# Shaping a nanobody against a HEAT repeat protein

The target is a HEAT repeat domain-containing protein from Sphingobacteriales, or possibly one domain of it. The binder is a 118-residue nanobody.

Target sequence: MLSQQLLAKLISSTIGKAKVLELTSTITEQQFPLCDLIDLTFHPDKKIAFRASWILENVLMQNANAYVTDLPYLLHRFPEVNHASSQRHYANILTRLTSSKGHPDIKAALANINMEPVVEKLFDWMIDPKVLVAVKCSAAEALMHLSQRYDWITEELRNQLEFLMRNGTAALQARGKMILKKIQTKS

Starting nanobody: QVQLVESGGGLVQAGGSLRLSCAASGSLSDFSQIGWYRQAPGKQRDFLAVIYSNGYENYADSVKGRFTISRDNAKNTAYLQMNSLKVEDTAVYYCAARSPFGGTFDYWGQGTQVTVSS

The site is mostly helical, taking in the target's Thr28, Cys35, Asp39, Thr69, Tyr73 and His76, plus a loop from Gln31 to Pro33. All three of the nanobody's binding loops, CDR1 to CDR3, reach it. Residues are numbered sequentially along each chain, not by an antibody scheme.

Every structure and binding outcome here is a computational prediction, not a measurement. Each round mutates the baseline, the best design so far, and is compared with it.

## 1. F101M

Does F101M raise, lower or preserve binding? The binder's Phe101, in CDR3, rests against the target's Thr28 and Gln31.

It raises predicted binding and becomes the baseline. Methionine only grazes Gln31, so added contact cannot explain the gain. Perhaps a rigid ring fits awkwardly here.

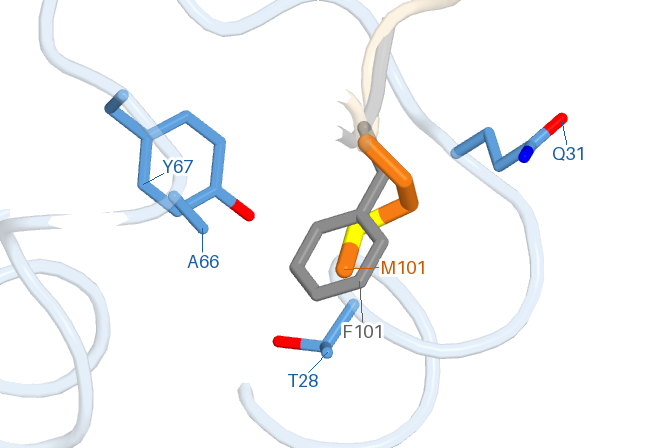
F101M near the target's Thr28 and Gln31, with the old side chain gray, the new one orange and target residues blue. Here and below, any dashes link polar atoms that lie close in one sampled model; the description keeps to bonds found in a majority of the models.

## 2. R98K + P100G

On a budget that covers only improvements, does R98K + P100G qualify? In CDR3, Arg98 hydrogen-bonds to the target's Thr69 and Ala66 backbone and forms a salt bridge with Asp70. Pro100 leans on the target's Gln31.

It qualifies: predicted binding goes up, and both mutations stay. Lysine keeps only the Thr69 bond, and glycine hardly meets Gln31. A more flexible loop may settle better, but the contacts don't show why, and neither mutation can claim the credit alone.

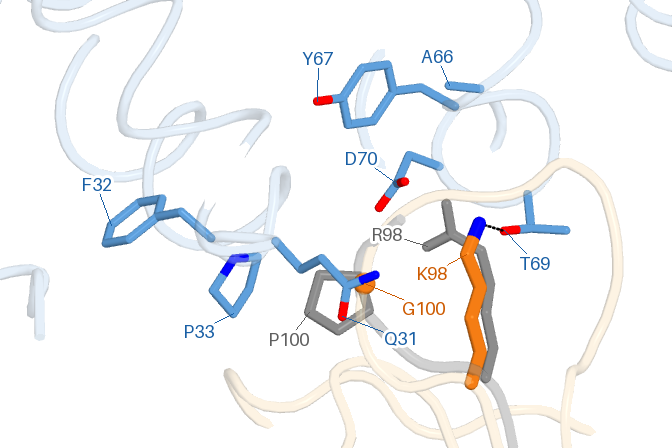
R98K + P100G with the target's Gln31, Ala66, Thr69 and Asp70.

## 3. K98L + G102M

After K98L + G102M, does the binder attach better? Lys98 hydrogen-bonds to the target's Thr69, and Gly102 makes a backbone-to-backbone bond with the target's Ala66.

No, it is predicted to attach less well. Leucine just brushes Thr69, while methionine lies against Ala66 without the backbone bond. Trading two hydrogen bonds for nonpolar contact is the likely cost.

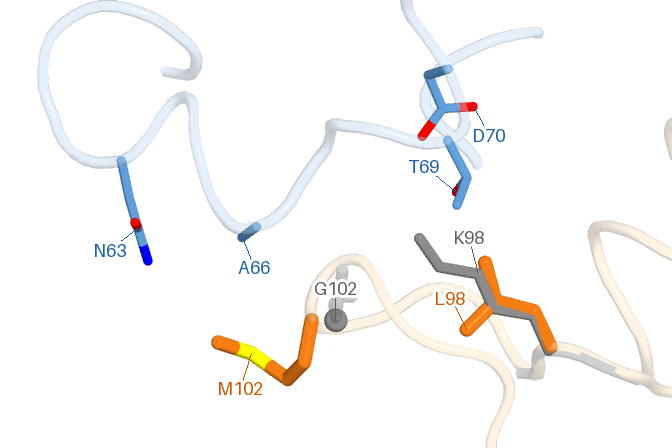
K98L + G102M beside the target's Ala66, Thr69 and Asp70.

## 4. S53R

Which way does S53R move binding, if at all? Ser53, in CDR2, lightly touches the target's Pro33, Cys35 and Asp36.

It lowers predicted binding, even though arginine packs against Pro33 and Cys35 and forms a salt bridge with Asp36. Those contacts don't explain a loss. The spot may be too tight for a larger residue.

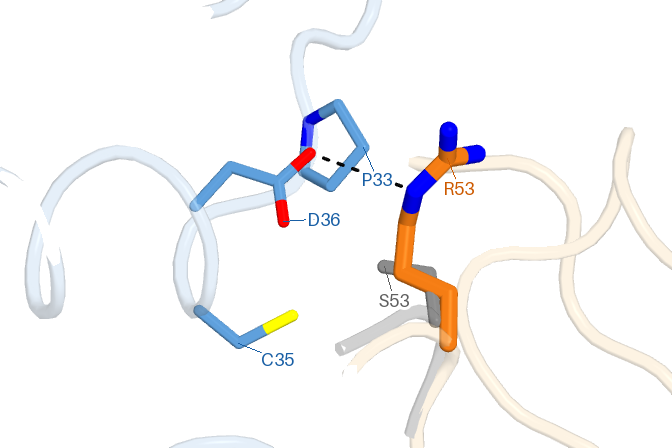
S53R with the target's Pro33, Cys35 and Asp36.

## 5. N54F + Y56N

Is N54F + Y56N worth paying for? In CDR2, Asn54 sits against the target's Cys35 and hydrogen-bonds to Asp39 and Tyr73. Tyr56 lies on the target's Tyr73 and His76.

It isn't; predicted binding drops sharply. The variant has no reliable modelled placement, so its contacts cannot be read. Phenylalanine cannot make asparagine's side-chain bonds, and asparagine lacks tyrosine's broad ring, so either could be responsible.

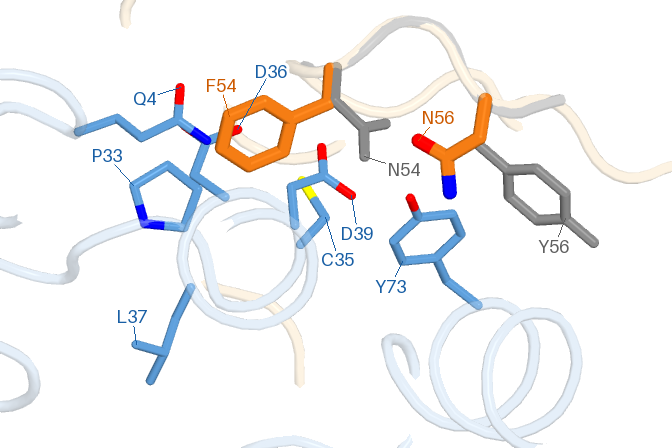
N54F + Y56N laid onto the earlier design's pose, near the target's Cys35, Asp39 and Tyr73.

## 6. S53P + S99K

Does S53P + S99K give a firmer hold? Ser53 skims the target's Pro33, Cys35 and Asp36, while Ser99, in CDR3, hydrogen-bonds to the target's Gln31.

No, the predicted hold is weaker. Proline presses on Pro33 and Cys35, and lysine loses the Gln31 bond. Either may matter, though added packing at position 53 has again failed to pay.

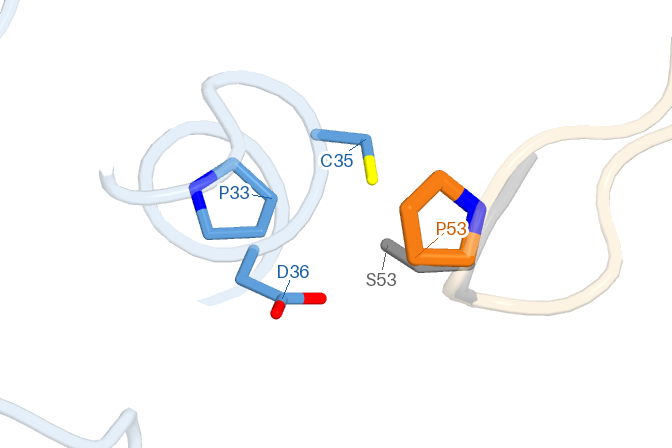
S53P beside the target's Pro33, Cys35 and Asp36.

## 7. Y52S + G102M

Does Y52S + G102M strengthen, weaken or preserve binding? Tyr52, in CDR2, contacts the target's Cys35, Asp70 and Tyr73 and hydrogen-bonds to the Thr69 backbone. Gly102 has its backbone bond to the target's Ala66.

It weakens predicted binding. Serine keeps only Cys35, and methionine merely grazes Asn65 and Ala66. The binder's Tyr56 picks up the target's Pro72, but its Gln33 loses a bond to Asp70. Removing a well-connected ring probably hurts, although the two mutations are not separated.

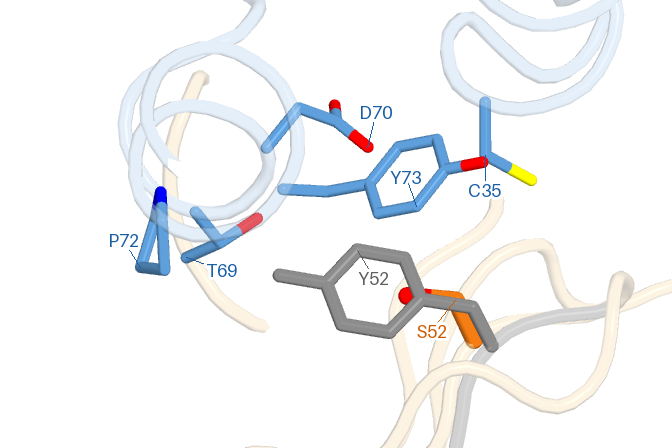
Y52S with the target's Cys35, Thr69, Asp70 and Tyr73.

## 8. N58Y

Does N58Y earn a place in the budget? Asn58, in CDR2, only just reaches the target's Pro72.

It does; predicted binding goes up, and this becomes the baseline. Tyrosine packs against Pro72. Aromatic rings pair well with proline's ring, which probably turns a glancing contact into a useful one.

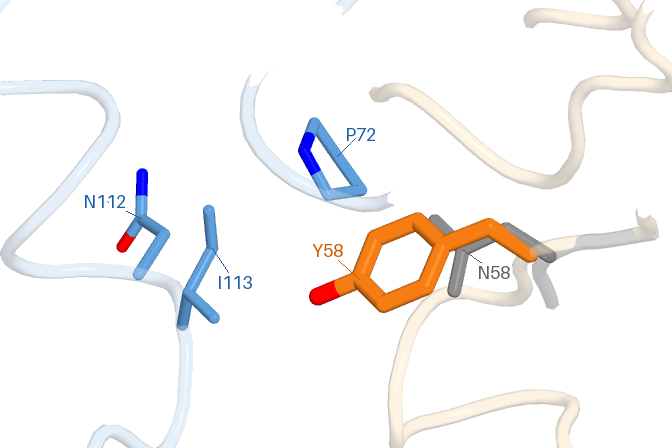
N58Y near the target's Pro72, Asn112 and Ile113.

## 9. K98Y

Does the binder attach better with K98Y? In the current baseline, Lys98 hydrogen-bonds to the target's Thr69 and the backbone of Ala66.

No, it is expected to attach less well. Tyrosine keeps the Ala66 bond but loses Thr69. Together with the leucine variant, this suggests the position prefers a flexible, positive side chain that reaches Thr69 beside the acidic Asp70.

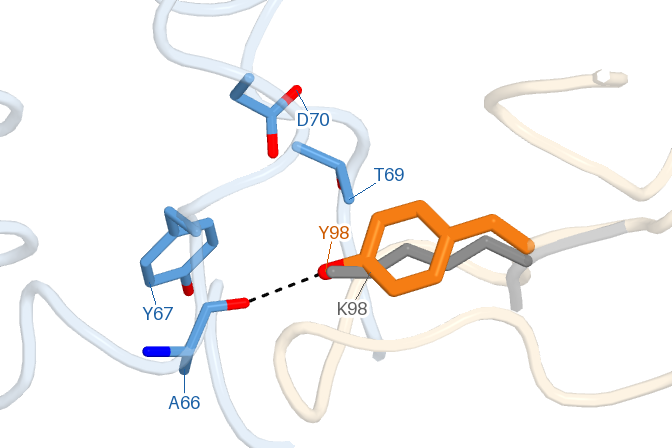
K98Y with the target's Ala66, Thr69 and Asp70.

## 10. Q33L + G102F

Does binding rise, fall or hold with Q33L + G102F? The binder's Gln33, in CDR1, rests on the target's Thr69 and hydrogen-bonds to both it and Asp70. Gly102 now only skims the target's Asn65 and Ala66.

Predicted binding falls steeply. Leucine still meets Thr69 but makes neither bond, and phenylalanine scarcely contacts Ala66. Leaving two polar target groups without their partner is a plausible cause, though phenylalanine may contribute.

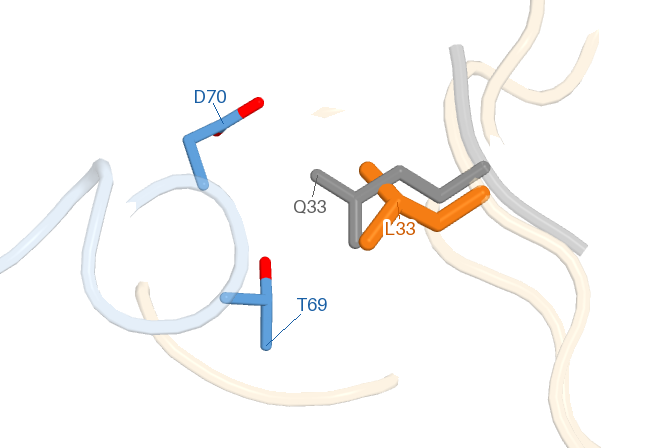
Q33L beside the target's Thr69 and Asp70.

## 11. Y56M + S99T

If only gains count, does Y56M + S99T make the cut? Tyr56 covers the target's Tyr73 and His76, and Ser99 now just brushes the target's Gln31.

It doesn't; predicted binding is far lower. Methionine reaches the same two rings, while threonine has no stable contact. The binder's Tyr52 gains a bond to the Tyr73 backbone but leaves Asp70, and its Ser32 leaves the target's Pro33. Methionine may be a poor substitute for a flat ring, or threonine may distort CDR3.

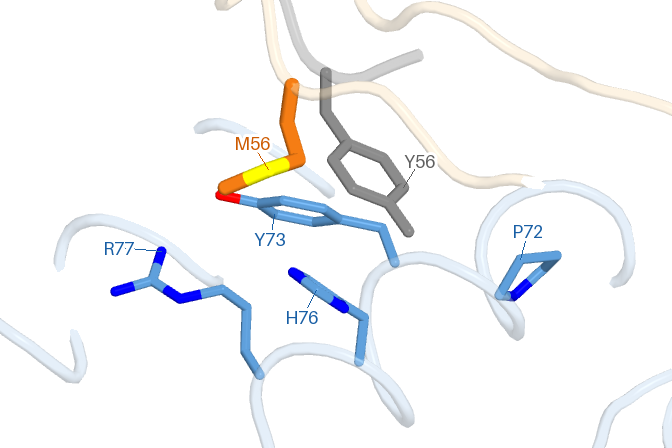
Y56M with the target's Pro72, Tyr73 and His76.

## 12. S99G

Is attachment any better after S99G? Ser99 has only its light contact with the target's Gln31.

No, it is predicted to be about as before, so the baseline keeps serine. Glycine grazes Gln31 too, suggesting that serine's hydroxyl contributes little in this design.

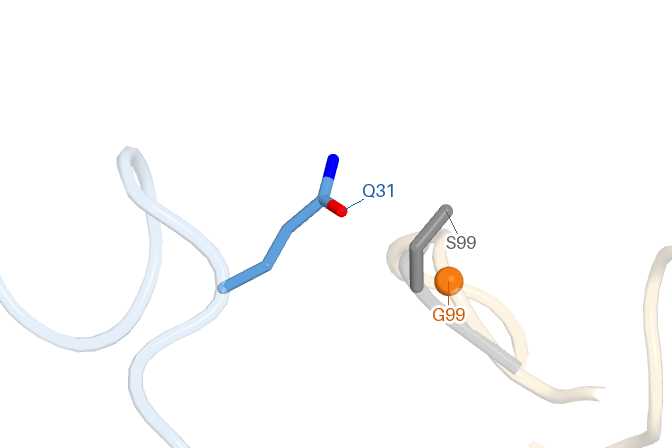
S99G next to the target's Gln31.

## 13. Q33S + Y56R

What does Q33S + Y56R do to binding? Gln33 bonds to the target's Thr69 and Asp70, and Tyr56 lies against the target's Tyr73 and His76.

It lowers predicted binding greatly, and the model finds no trustworthy placement. Serine may be too short to replace glutamine, while arginine puts a charge where a ring was. Two anchors may have gone at once.

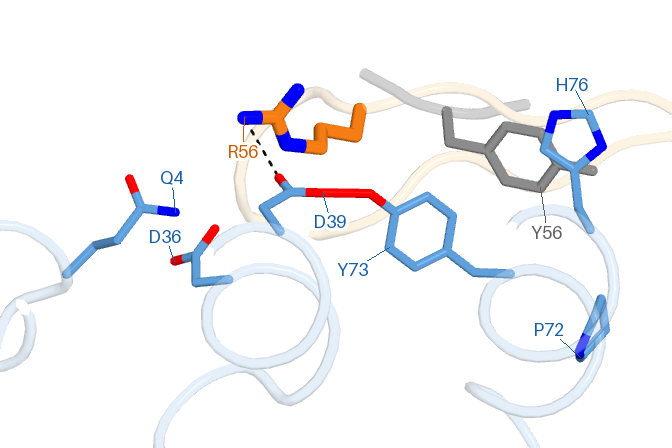
Y56R near the target's Pro72, Tyr73 and His76.

## 14. M101G + G102R

Would M101G + G102R justify the expense? Met101 now rests against the target's Thr28 and Ala66, while Gly102 lightly touches the target's Asn65 and Ala66.

It would; predicted binding goes up, and both mutations join the baseline. The backbones of Gly101 and Arg102 hydrogen-bond to Gln31. Arginine also packs against Thr28, Ala66 and Tyr67 and bonds to the Thr28 backbone.

Elsewhere, the binder's Gln33 gains a bond to the Thr69 backbone, and Lys98 swaps its Ala66 bond for a salt bridge with Asp70. Glycine may let the loop draw closer while arginine fills the vacated space, but only the pair is tested.

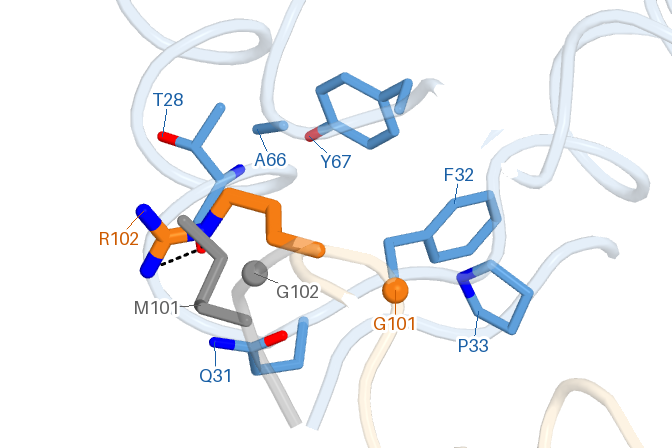
M101G + G102R near the target's Thr28, Gln31, Ala66 and Tyr67, with the earlier binder laid onto the variant's pose.

## 15. G103V

Does G103V help the binder attach? Gly103, in CDR3, shares a backbone-to-backbone hydrogen bond with the target's Ala66.

No, predicted attachment is weaker. Valine loses that bond and only skims Asn65 and Ala66. The binder's residues 99 and 100 gain contacts with the target's Gln31, but Gly101 loses one there, Gln33 loses its Thr69 backbone bond, and Lys98 loses its salt bridge. A branched side chain probably pushes the loop out of position.

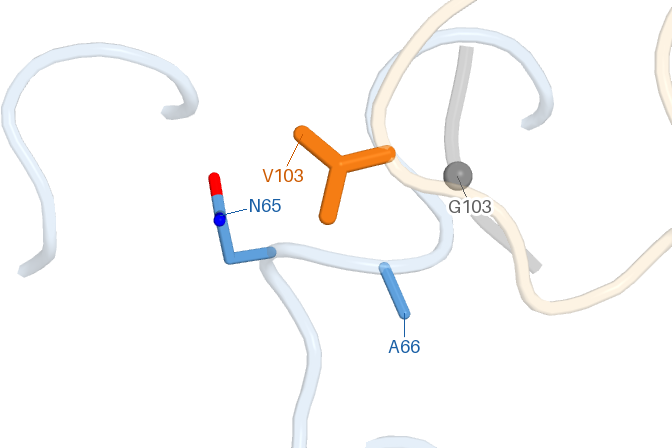
G103V beside the target's Asn65 and Ala66.

## 16. Q33D + Y56F

Does Q33D + Y56F raise, lower or preserve binding? Gln33 bonds to the target's Asp70 and to both the side chain and backbone of Thr69. Tyr56 still sits on the target's Tyr73 and His76.

It lowers predicted binding by a wide margin. Aspartate keeps one Thr69 bond but brings negative charge close to Asp70, while phenylalanine retains both ring contacts. Despite some new packing elsewhere, Gly101 loses its bonds to the target's Gln31 and Arg102 stops packing on Thr28. Charge repulsion is the likelier cause, though the missing hydroxyl could also matter.

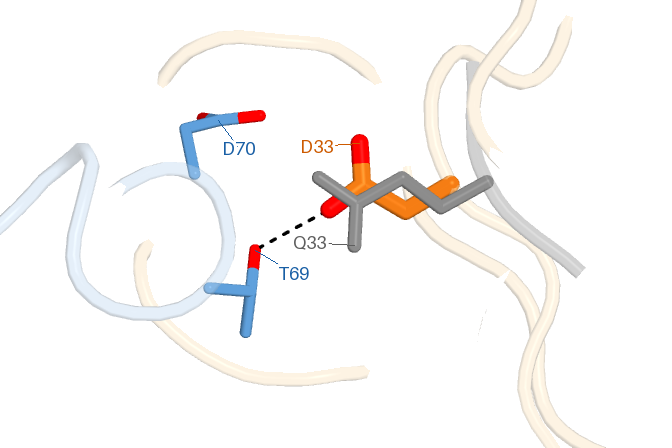
Q33D with the target's Thr69 and Asp70.

## 17. Y52F + G103Y

Does Y52F + G103Y qualify as an improvement? Tyr52 contacts the target's Cys35, Asp70 and Tyr73 and bonds to the Thr69 backbone. Gly103 bonds to the backbone of the target's Ala66.

It doesn't; predicted binding goes down. Phenylalanine keeps the packing but, lacking a hydroxyl, loses the bond. Tyr103 gives up Ala66 to contact the target's Asn65 and hydrogen-bond to its Asp105. The Lys98 salt bridge and Gly101's bonds to Gln31 disappear, although Gly100 gains one. As with valine, a side chain at 103 seems to unsettle CDR3, and the lost hydroxyl may add to the cost.

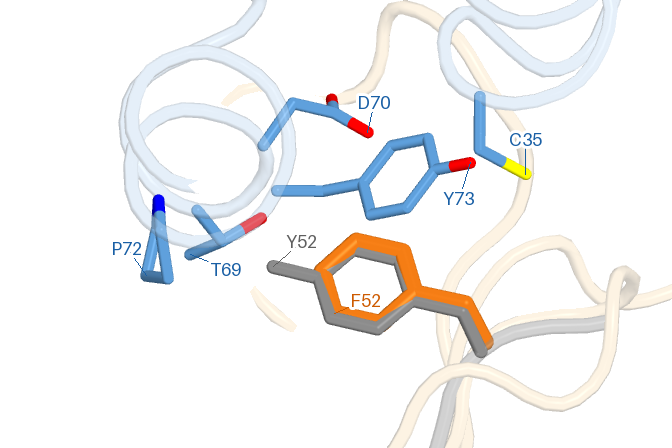
Y52F with the target's Cys35, Thr69, Asp70 and Tyr73.

## What this target wants

The best design comes from round 14 and carries N58Y + R98K + P100G + F101G + G102R relative to the start. Its predicted binding is far better than the starting nanobody's, and its interface is modelled with confidence.

Final sequence: QVQLVESGGGLVQAGGSLRLSCAASGSLSDFSQIGWYRQAPGKQRDFLAVIYSNGYEYYADSVKGRFTISRDNAKNTAYLQMNSLKVEDTAVYYCAAKSGGRGTFDYWGQGTQVTVSS

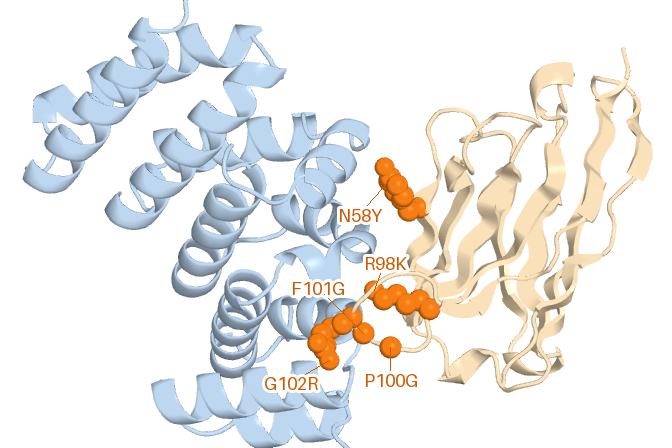
The final complex, with the target pale blue, the binder pale orange and side chains that differ from the start shown as orange spheres.

Around the target's Thr69 and Asp70, the predictions favor polar partners: the binder's Gln33, a positive Lys98, and Tyr52 with both ring and hydroxyl. In CDR2 they also favor Asn54 bonding to the target's Asp39 and Tyr73, Tyr56 against Tyr73 and His76, and Tyr58 on Pro72, where it also bonds to the Asn112 backbone in the final model. Positions 33, 52, 54 and 56 are only changed in pairs, so their individual importance is inferred.

In CDR3, the predictions favor glycines at 100, 101 and 103 around Arg102. This lets the loop's backbone bond to the target's Gln31 and Ala66 while arginine reaches Thr28 and Tyr67. Position 99 accepts serine or glycine.

They argue against negative charge near the target's Asp70, uncharged replacements at binder position 98, and added bulk at 53 or 103. Variants with large nonpolar residues at 102 also fare worse, though always alongside another mutation. Extra contacts alone are a poor guide, especially when they cost an existing hydrogen bond.